# Tuning a helical minibinder against an FHA domain-containing protein

The target is an FHA domain-containing protein from Pseudomonadota. The site is a stretch of strands and adjoining loops, where hydrophobic and charged side chains sit close together.

Target sequence: MPKMIVSIDGVVIKEVQLTKERTTLGRRPYNDIVIDNLAVSGEHAVIHMLEQDVEIEDLGSTNGTYVNAKAVKRQELRNGDTIEVGKYKIRFMHEAEGQNFEKTMIFKPGMVPPPIGAASRPAPLAAAAHPPISAVIRVMSGAAAGREVSLLKVVTTIGKPGVAVASITKRHHGFVLAHVEGPDMPLLNGAAISASPVPLKNGDRLELAGTEMQFEQS

The starting binder has 64 residues: GNPSSPAFRRFMRRLARRLVRKVLRIFRRMGDEEVREIIRELKREERRGEFFPEEMYRIFYRNQ

The two are predicted to dock like this:
């Protein structure tokens, strides 16, 4: 578990383990790491935890966010990094014991144009011509209302990182919905889903991160 | 955040890798044959740069 050791003037005042994928830092009491000092903005920074990667993002703070004495807007954190917010120093500790990660560049954005929804209608030889099951997610609320996401891939992820992310997975017998990350559970027909994947039926209504959607299967 | 910034793109790439691993963990609990097929397809998408959460950006972030 990565942790943050918060100190001021050399005195440790709190130790926080990063247990959430999004940890907020600021003066306001609704932050996960609350620093009640006027040198700290109400919503000062957010720490994003992604597998073995931890990144801090400054939220437009008045006094800035510094990592190893350098002002940053977004910065990957490494074990032993010192974060400075106002007069506070925060030591980031992330000892990766027994969790060796092979350093592999598996994904390279921008080099291969990805197919993006239905706008990238495939050529006649595309694998999309081999479907026993066809389905879409139709967005029902918000600014994106009316948009459709075709479920052509084996796994489609949708939602808001740090709030609620779900997966919709194409199986041999239909589609299943699973909660992937975030504090908010998806609602399926008004009820929060469990931690286990649940089957989707034609006409099912989903609510994810405040956005209503409908699953349509033909 | 700024969707064109290098830091944002790096964050989105890391997010995609994270999501793939979480999905794979879910399916390792469900069964061997379906997990193998899902893993193969996810790895293919990841290698080709096709597993990209752009729909999240378009639906949930474009207007805010």
């Amino acid at each position: 578990m990565p942790k943050m050791i918060v100190s001021i003037d050399g005195v440790v005042i709190k130790e926080v383990q990063l247990t959430k994928e999004r940890t907020t830092l600021g003066r306001r009491p609704y932050n996960d790491i609350v620093i009640d000092n006027l040198a700290v903005s109400g919503e000062h920074a957010v720490i994003h935890m992604l597998e073995q990667d931890v990144e801090i993002e400054d939220l437009g703070s008045t006094n800035g966010t510094y990592v190893n004495a350098k002002a940053v807007k977004r910065q990957e954190l490494r074990n032993g990094d010192t974060i400075e917010v106002g007069k506070y120093k925060i030591r980031f500790m992330h000892e990766a014991e027994g969790q060796n990660f092979e350093k592999t560049m598996i994904f390279k954005p921008g080099m291969v144009p990805p197919p993006i929804g239905a706008a990238s209608r495939p050529a006649p030889l595309a694998a999309a011509a081999h479907p026993p099951i066809s389905a879409v997610i139709r967005v029902m609320s918000g600014a994106a209302a009316g948009r459709e996401v075709s479920l052509l891939k084996v796994v489609t992820t949708i939602g808001k990182p740090g709030v609620a992310v779900a997966s919709i997975t194409k199986r041999h017998h239909g589609f299943v919905l699973a909660h992937v990350e975030g504090p908010d559970m998806p609602l399926l027909n008004g009820a929060a889903i469990s931690a286990s994947p649940v089957p989707l039926k034609n006409g099912d209504r989903l609510e994810l991160a405040g956005t209503e959607m409908q699953f349509e299967q033909s | 955040g700024n969707p064109s910034s290098p830091a944002f793109r790096r964050f989105m790439r890391r997010l995609a890798r994270r999501l793939v691993r979480k999905v794979l963990r879910i399916f390792r609990r469900m069964g061997d044959e379906e997990v193998r097929e899902i893993i193969r397809e996810l790895k293919r998408e990841e290698r080709r740069g096709e597993f990209f959460p752009e729909e999240m950006y378009r639906i949930f972030y474009r207007n805010q």

Nothing here is measured at the bench: structures and binding effects alike are computational predictions. Each round mutates the best binder so far, called the reference, and is judged against it.

1. How do F11L, R21F and E41W alter the way the binder recognises the target? The first two sit in helix 1 and the third in helix 2, with no contacts to assign because the starting binder cannot be placed reliably. Predicted recognition worsens. The variant's placement is also uncertain, so contacts offer no explanation.

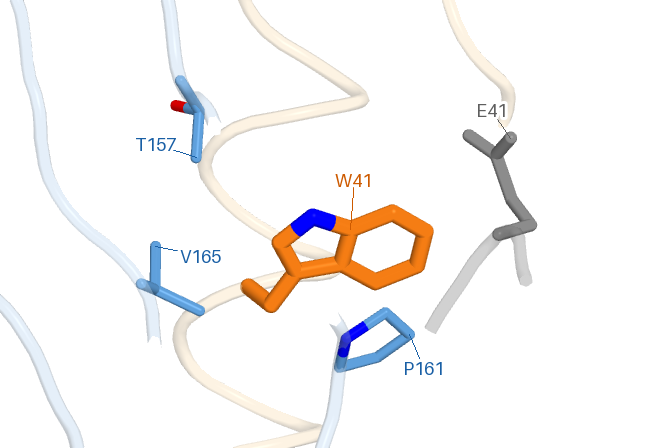
E41W near target T157, P161 and V165, with the old binder overlaid on the new pose, the old side chain gray, the new one orange and target residues blue. Dashes in these pictures mark polar contacts in a single prediction; the text follows the consensus of the predictions, so the two can differ.

2. Do the loop mutations S5Q and E50D, with Y61H in helix 3, compromise recognition? No, predicted recognition is essentially unaffected. There is still no dependable binding arrangement, and the starting design remains the reference.

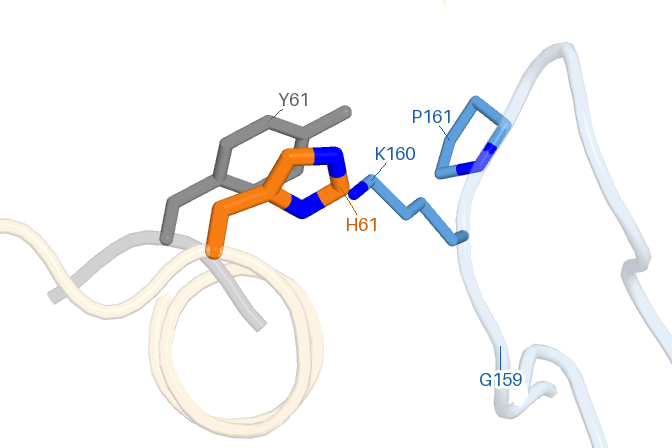
Y61H near target G159, K160 and P161, with the old binder overlaid on the new pose.

3. Is the interaction likely to be reinforced by I38M and E46Y, both in helix 2? Yes, greatly, in the prediction. The binder now has a defined position, with M38 against target V154 and Y46 against target L50. An aromatic ring plausibly suits that leucine better than a charged glutamate, though neither mutation is tested alone. Both carry forward.

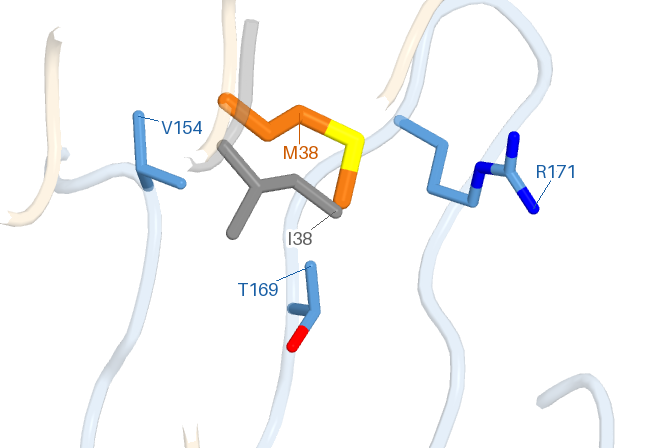
I38M near target V154, T169 and R171, with the old binder overlaid on the new pose.

4. How do F27L, K43E and M56F, one per helix, alter recognition? F27 rests on target V154, V155 and T169; K43 forms salt bridges with target E51 and D53; M56 lies against target T157, I158, P161 and V165. Predicted recognition worsens sharply. L27 only grazes the target, E43 has no stable partner, and F56 meets target I158, G159 and P161. The binder shifts, taking its L24 and Y46 off target L50. Charge repulsion at 43 and a rigid ring at 56 could both contribute.

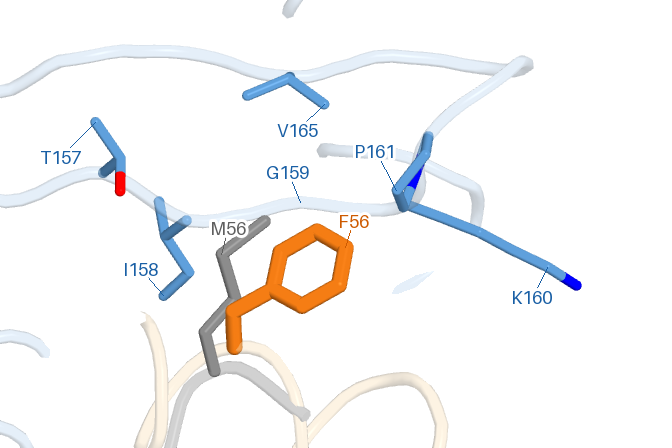
M56F near target T157, I158, G159 and P161, with the old binder overlaid on the new pose.

5. Do E41D and E45N in helix 2 compromise recognition? E41 touches target V154, while E45 leans on target K153 and hydrogen-bonds to the backbone of V154. Yes, predicted recognition is compromised. D41 keeps its contact, but N45 merely brushes target V154, suggesting that asparagine is too short to do the glutamate's job.

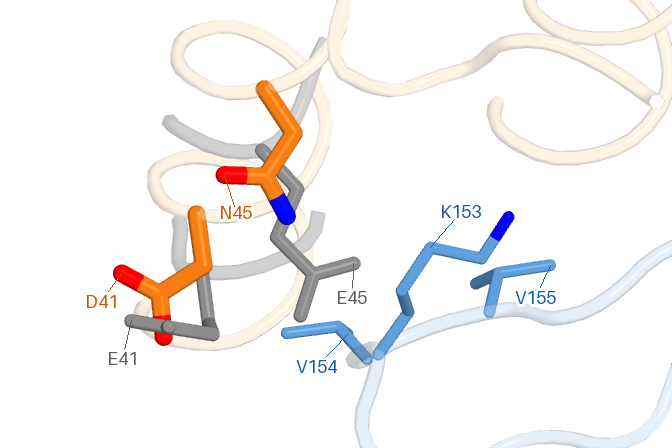
E45N and E41D beside target K153, V154 and V155.

6. Is the interaction likely to be reinforced by F27L, M38I and F52N? F27 contacts target V154, V155 and T169, M38 shares V154, and the binder's loop residue F52 has no lasting partner. Yes, likely reinforced. L27 makes only glancing contact, while the restored I38 covers target V154 and T169. Binder R25 and R28 now pair with target E51 and D53, replacing other salt bridges to E51. The branched isoleucine may fit well beside a smaller residue 27, but the credit cannot be divided. This variant becomes the reference.

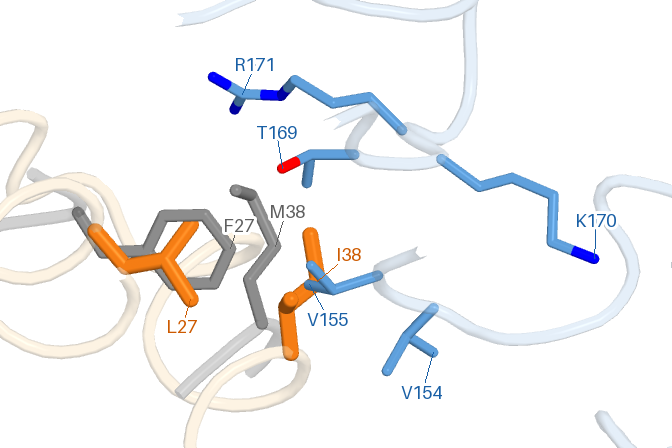
M38I and F27L beside target V154, V155 and T169.

7. How do V35Q and F60N alter recognition? V35 in helix 2 skims target R171, and F60 in helix 3 nestles among target I158, G159, K160, L208, T211 and M213. Modelled recognition worsens. Q35 gains a hydrogen bond to target R171, but N60 retains only target K160. A small polar amide probably cannot replace a ring in this largely hydrophobic patch.

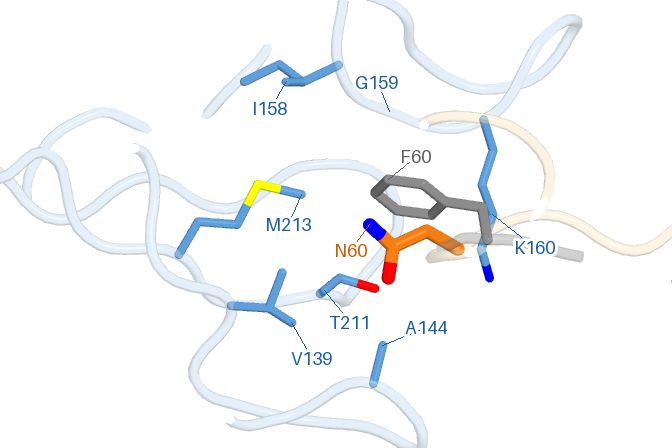
F60N among target I158, K160, T211 and M213.

8. Do E55P and R58Y in helix 3 compromise recognition? Binder E55 forms a salt bridge with target R147, while R58 has no regular partner. No, predicted recognition is about the same, and the reference stays. P55 gives up the bridge and Y58 scarcely reaches R147, so that charge pair appears dispensable.

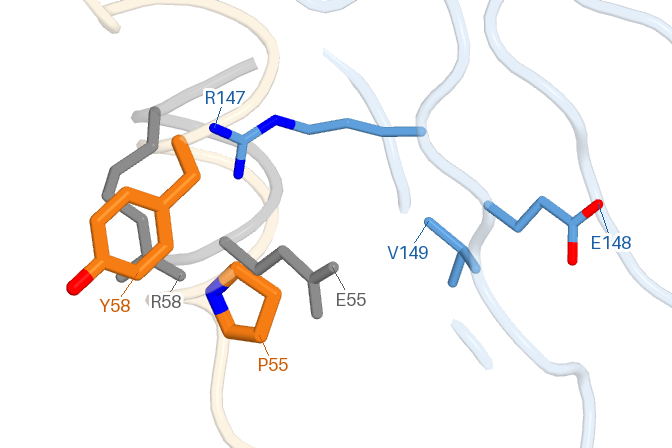
E55P and R58Y near target R147, E148 and V149.

9. Is the interaction likely to be reinforced by L24M and R48K? L24 in helix 1 sits against target L50, and R48 in helix 2 makes no lasting contact. No, it is likely left as is. M24 keeps the hydrophobic contact and K48 stays free, as might be expected of such conservative swaps.

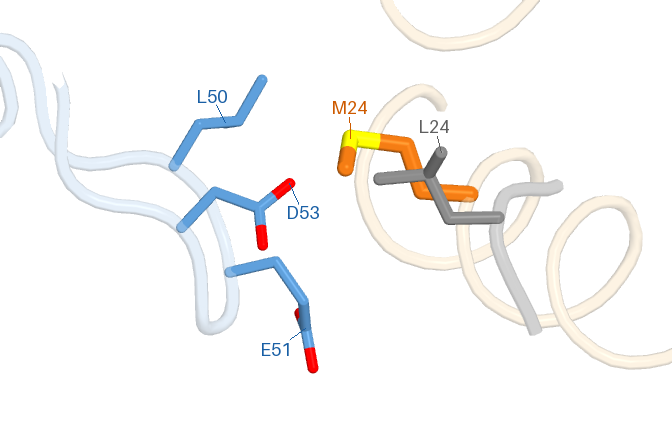
L24M beside target L50, E51 and D53.

10. How do I26Y, M56Q and N63M alter recognition? I26 in helix 1 touches target A178 and V180. In helix 3, M56 covers target T157, I158, G159 and P161, and N63 grazes target A143. Computed recognition worsens. Y26 trades target V180 for hydrogen bonds to target S167 and T169, Q56 loses target G159 and P161, and M63 finds no steady partner. The new polar contacts may not repay the lost packing.

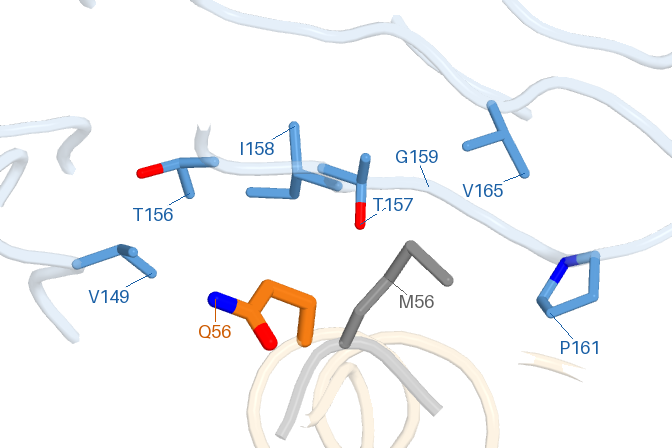
M56Q near target T157, I158, G159 and P161.

11. Do R17K, V23I and L42K compromise recognition? In helix 1, R17 forms a salt bridge with target E21, and V23 touches target V155 and V180. L42 in helix 2 also rests on V155. Yes, predicted recognition suffers badly. The binder shifts, K17 loses its partner, and I23 adds target T157. K42 remains against target V155, where a charge on a nonpolar surface is probably costly.

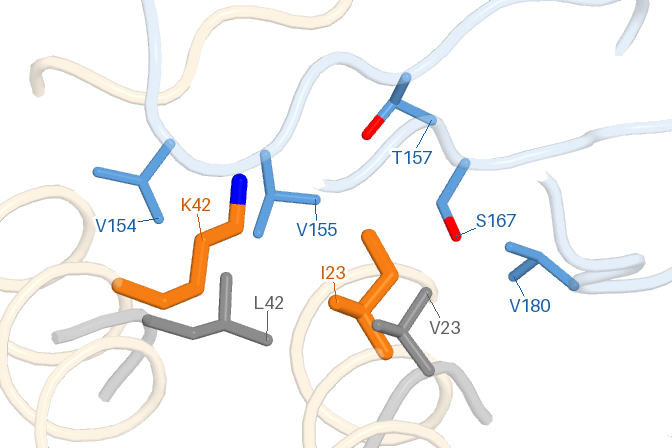
V23I and L42K around target V155, T157 and V180.

12. Is the interaction likely to be reinforced by V23I, R29E and M56E? V23 meets target V155 and V180, R29 in helix 1 has no stable contact, and M56 spans target T157, I158, G159 and P161. No, likely undermined. I23 adds target S167 and E29 stays unpaired. E56 loses target G159 and P161 just as glutamine does, suggesting that a polar tip suits this spot poorly.

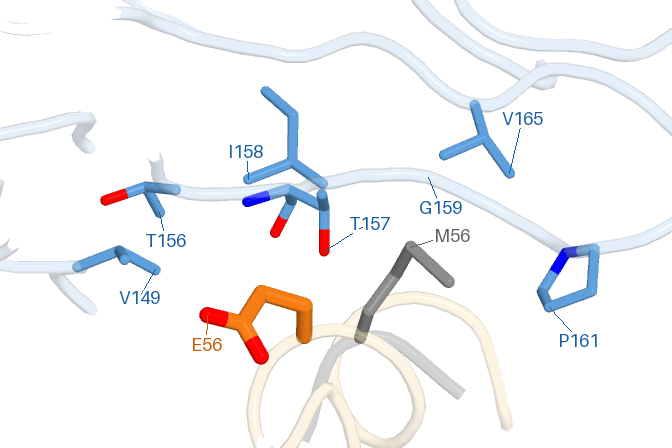
M56E near target T157, I158, G159 and P161.

13. How do E41D and L42F alter recognition? These helix 2 neighbours lie against target V154 and V155, respectively. Predicted recognition is essentially unchanged. Both contacts survive, so position 42 seems to accept a larger hydrophobic group. Tolerance of D41 also points to E45N as the likelier problem in round 5.

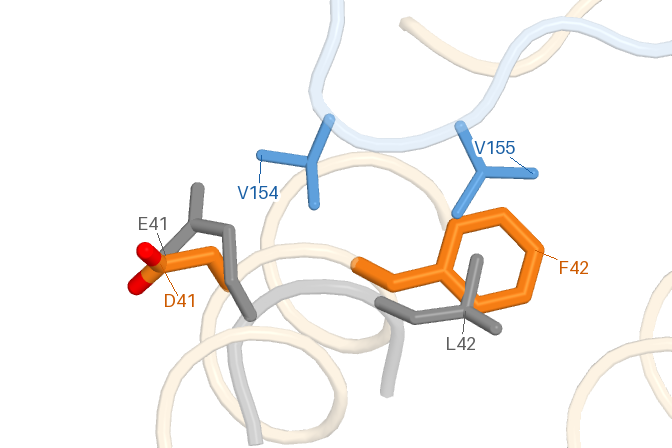
L42F and E41D beside target V154 and V155.

14. Do P6G in helix 1 and V35A and R36A in helix 2 compromise recognition? Only V35 has a partner, lightly touching target R171. No, modelled recognition holds level. A35 keeps that faint touch, and these side chains probably contribute little, which makes F60N the stronger suspect in round 7.

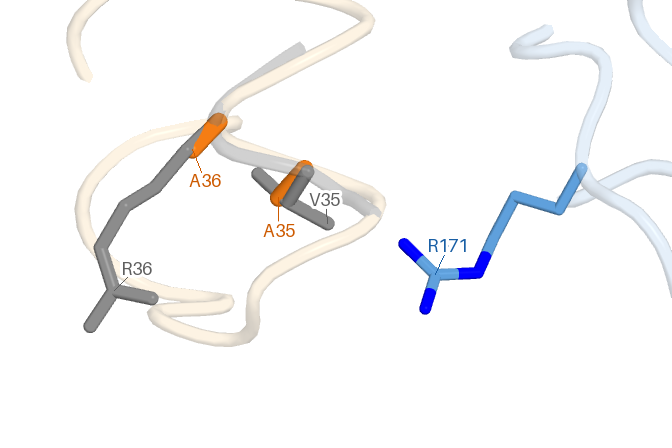
R36A and V35A near target R171.

15. Is the interaction likely to be reinforced by V23I and R58Y? V23 sits on target V155 and V180, while R58 is unengaged. No, likely left much as it is. I23 again adds target S167, and Y58 finds no lasting contact. The extra methyl group looks harmless, so the losses in rounds 11 and 12 probably come from its companion mutations.

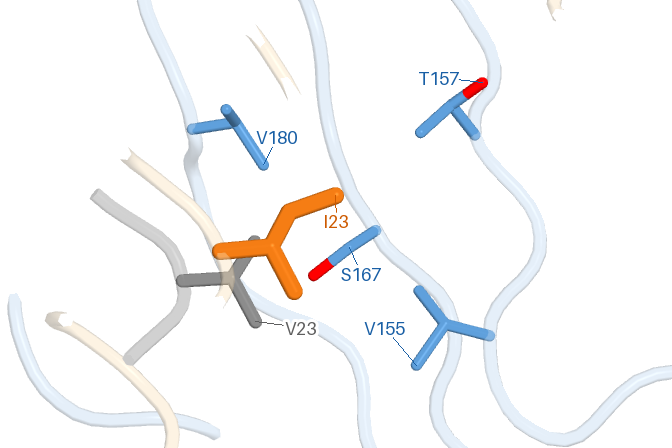
V23I among target V155, T157, S167 and V180.

16. How do R17Y, L19W and L42E alter recognition? R17 pairs with target E21, its helix 1 neighbour L19 touches target E181, and L42 covers target V155. Predicted recognition worsens. Y17 swaps the salt bridge for contact with target L50 and a hydrogen bond to the target's M49 backbone. W19 spreads onto target T157, P161 and V165 and hydrogen-bonds to E181. E42, however, puts a charge against target V155, which may outweigh those additions.

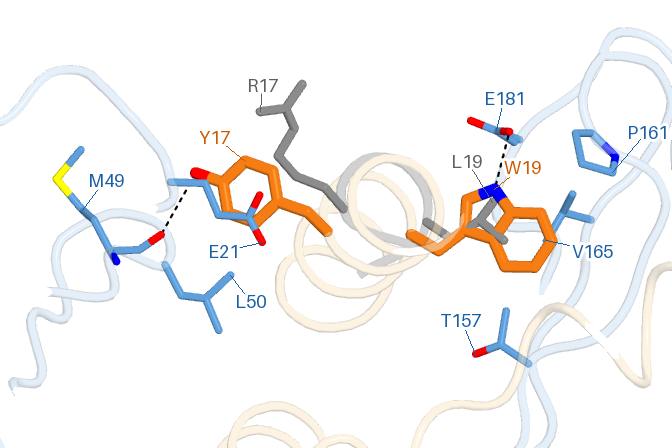
L19W and R17Y with target E21, M49, L50, P161 and E181.

17. Do R17M and R25M in helix 1 compromise recognition? The arginines form salt bridges with target E21 and E51, respectively. No, computed recognition is about the same. M17 settles against target H48 and L50, while M25 has no steady partner. Either these bridges matter little or the new contacts compensate.

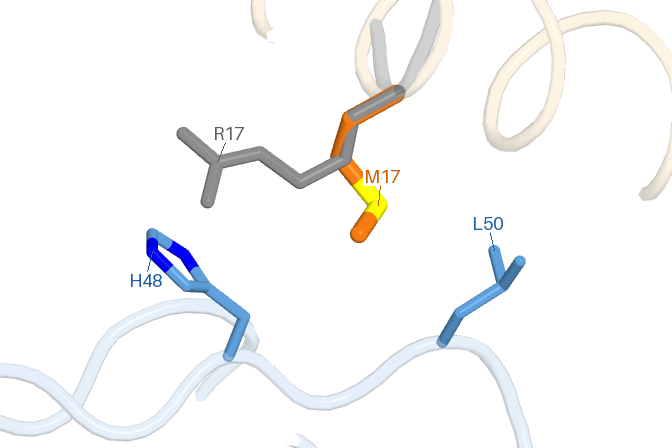
R17M beside target H48 and L50, with the old binder overlaid on the new pose.

The best design overall is the reference from round 6. It differs from the start by F27L, E46Y and F52N, ranks far higher in the predictions, and has a confidently modelled interface.

Its sequence is: GNPSSPAFRRFMRRLARRLVRKVLRILRRMGDEEVREIIRELKREYRRGEFNPEEMYRIFYRNQ

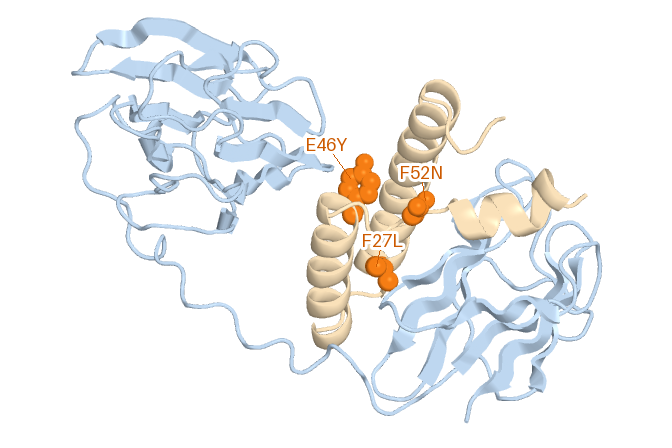
The final complex, with the target pale blue, the binder pale orange and side chains that differ from the start as orange spheres.

The predictions favour a binder that lays nonpolar side chains along the target's strands and nearby loops. That means an aromatic ring at 60 against target I158, L208 and M213, a flexible methionine at 56 reaching target P161, and leucine or phenylalanine at 42 on target V155. The best design also sets Y46 on target L50, I38 on target V154 and T169, I26 on target A178 and V180, and a long glutamate at 45 beside target K153. Because mutations come in groups, these individual preferences are inferences.

The predictions disfavour variants with either charge at 42, a polar or aromatic replacement at 56, asparagine at 45 or 60, or an acid at 43 facing target E51 and D53. Salt bridges from binder positions 17, 25 and 55 look replaceable, and extra hydrogen bonds do not rescue variants that give up hydrophobic packing.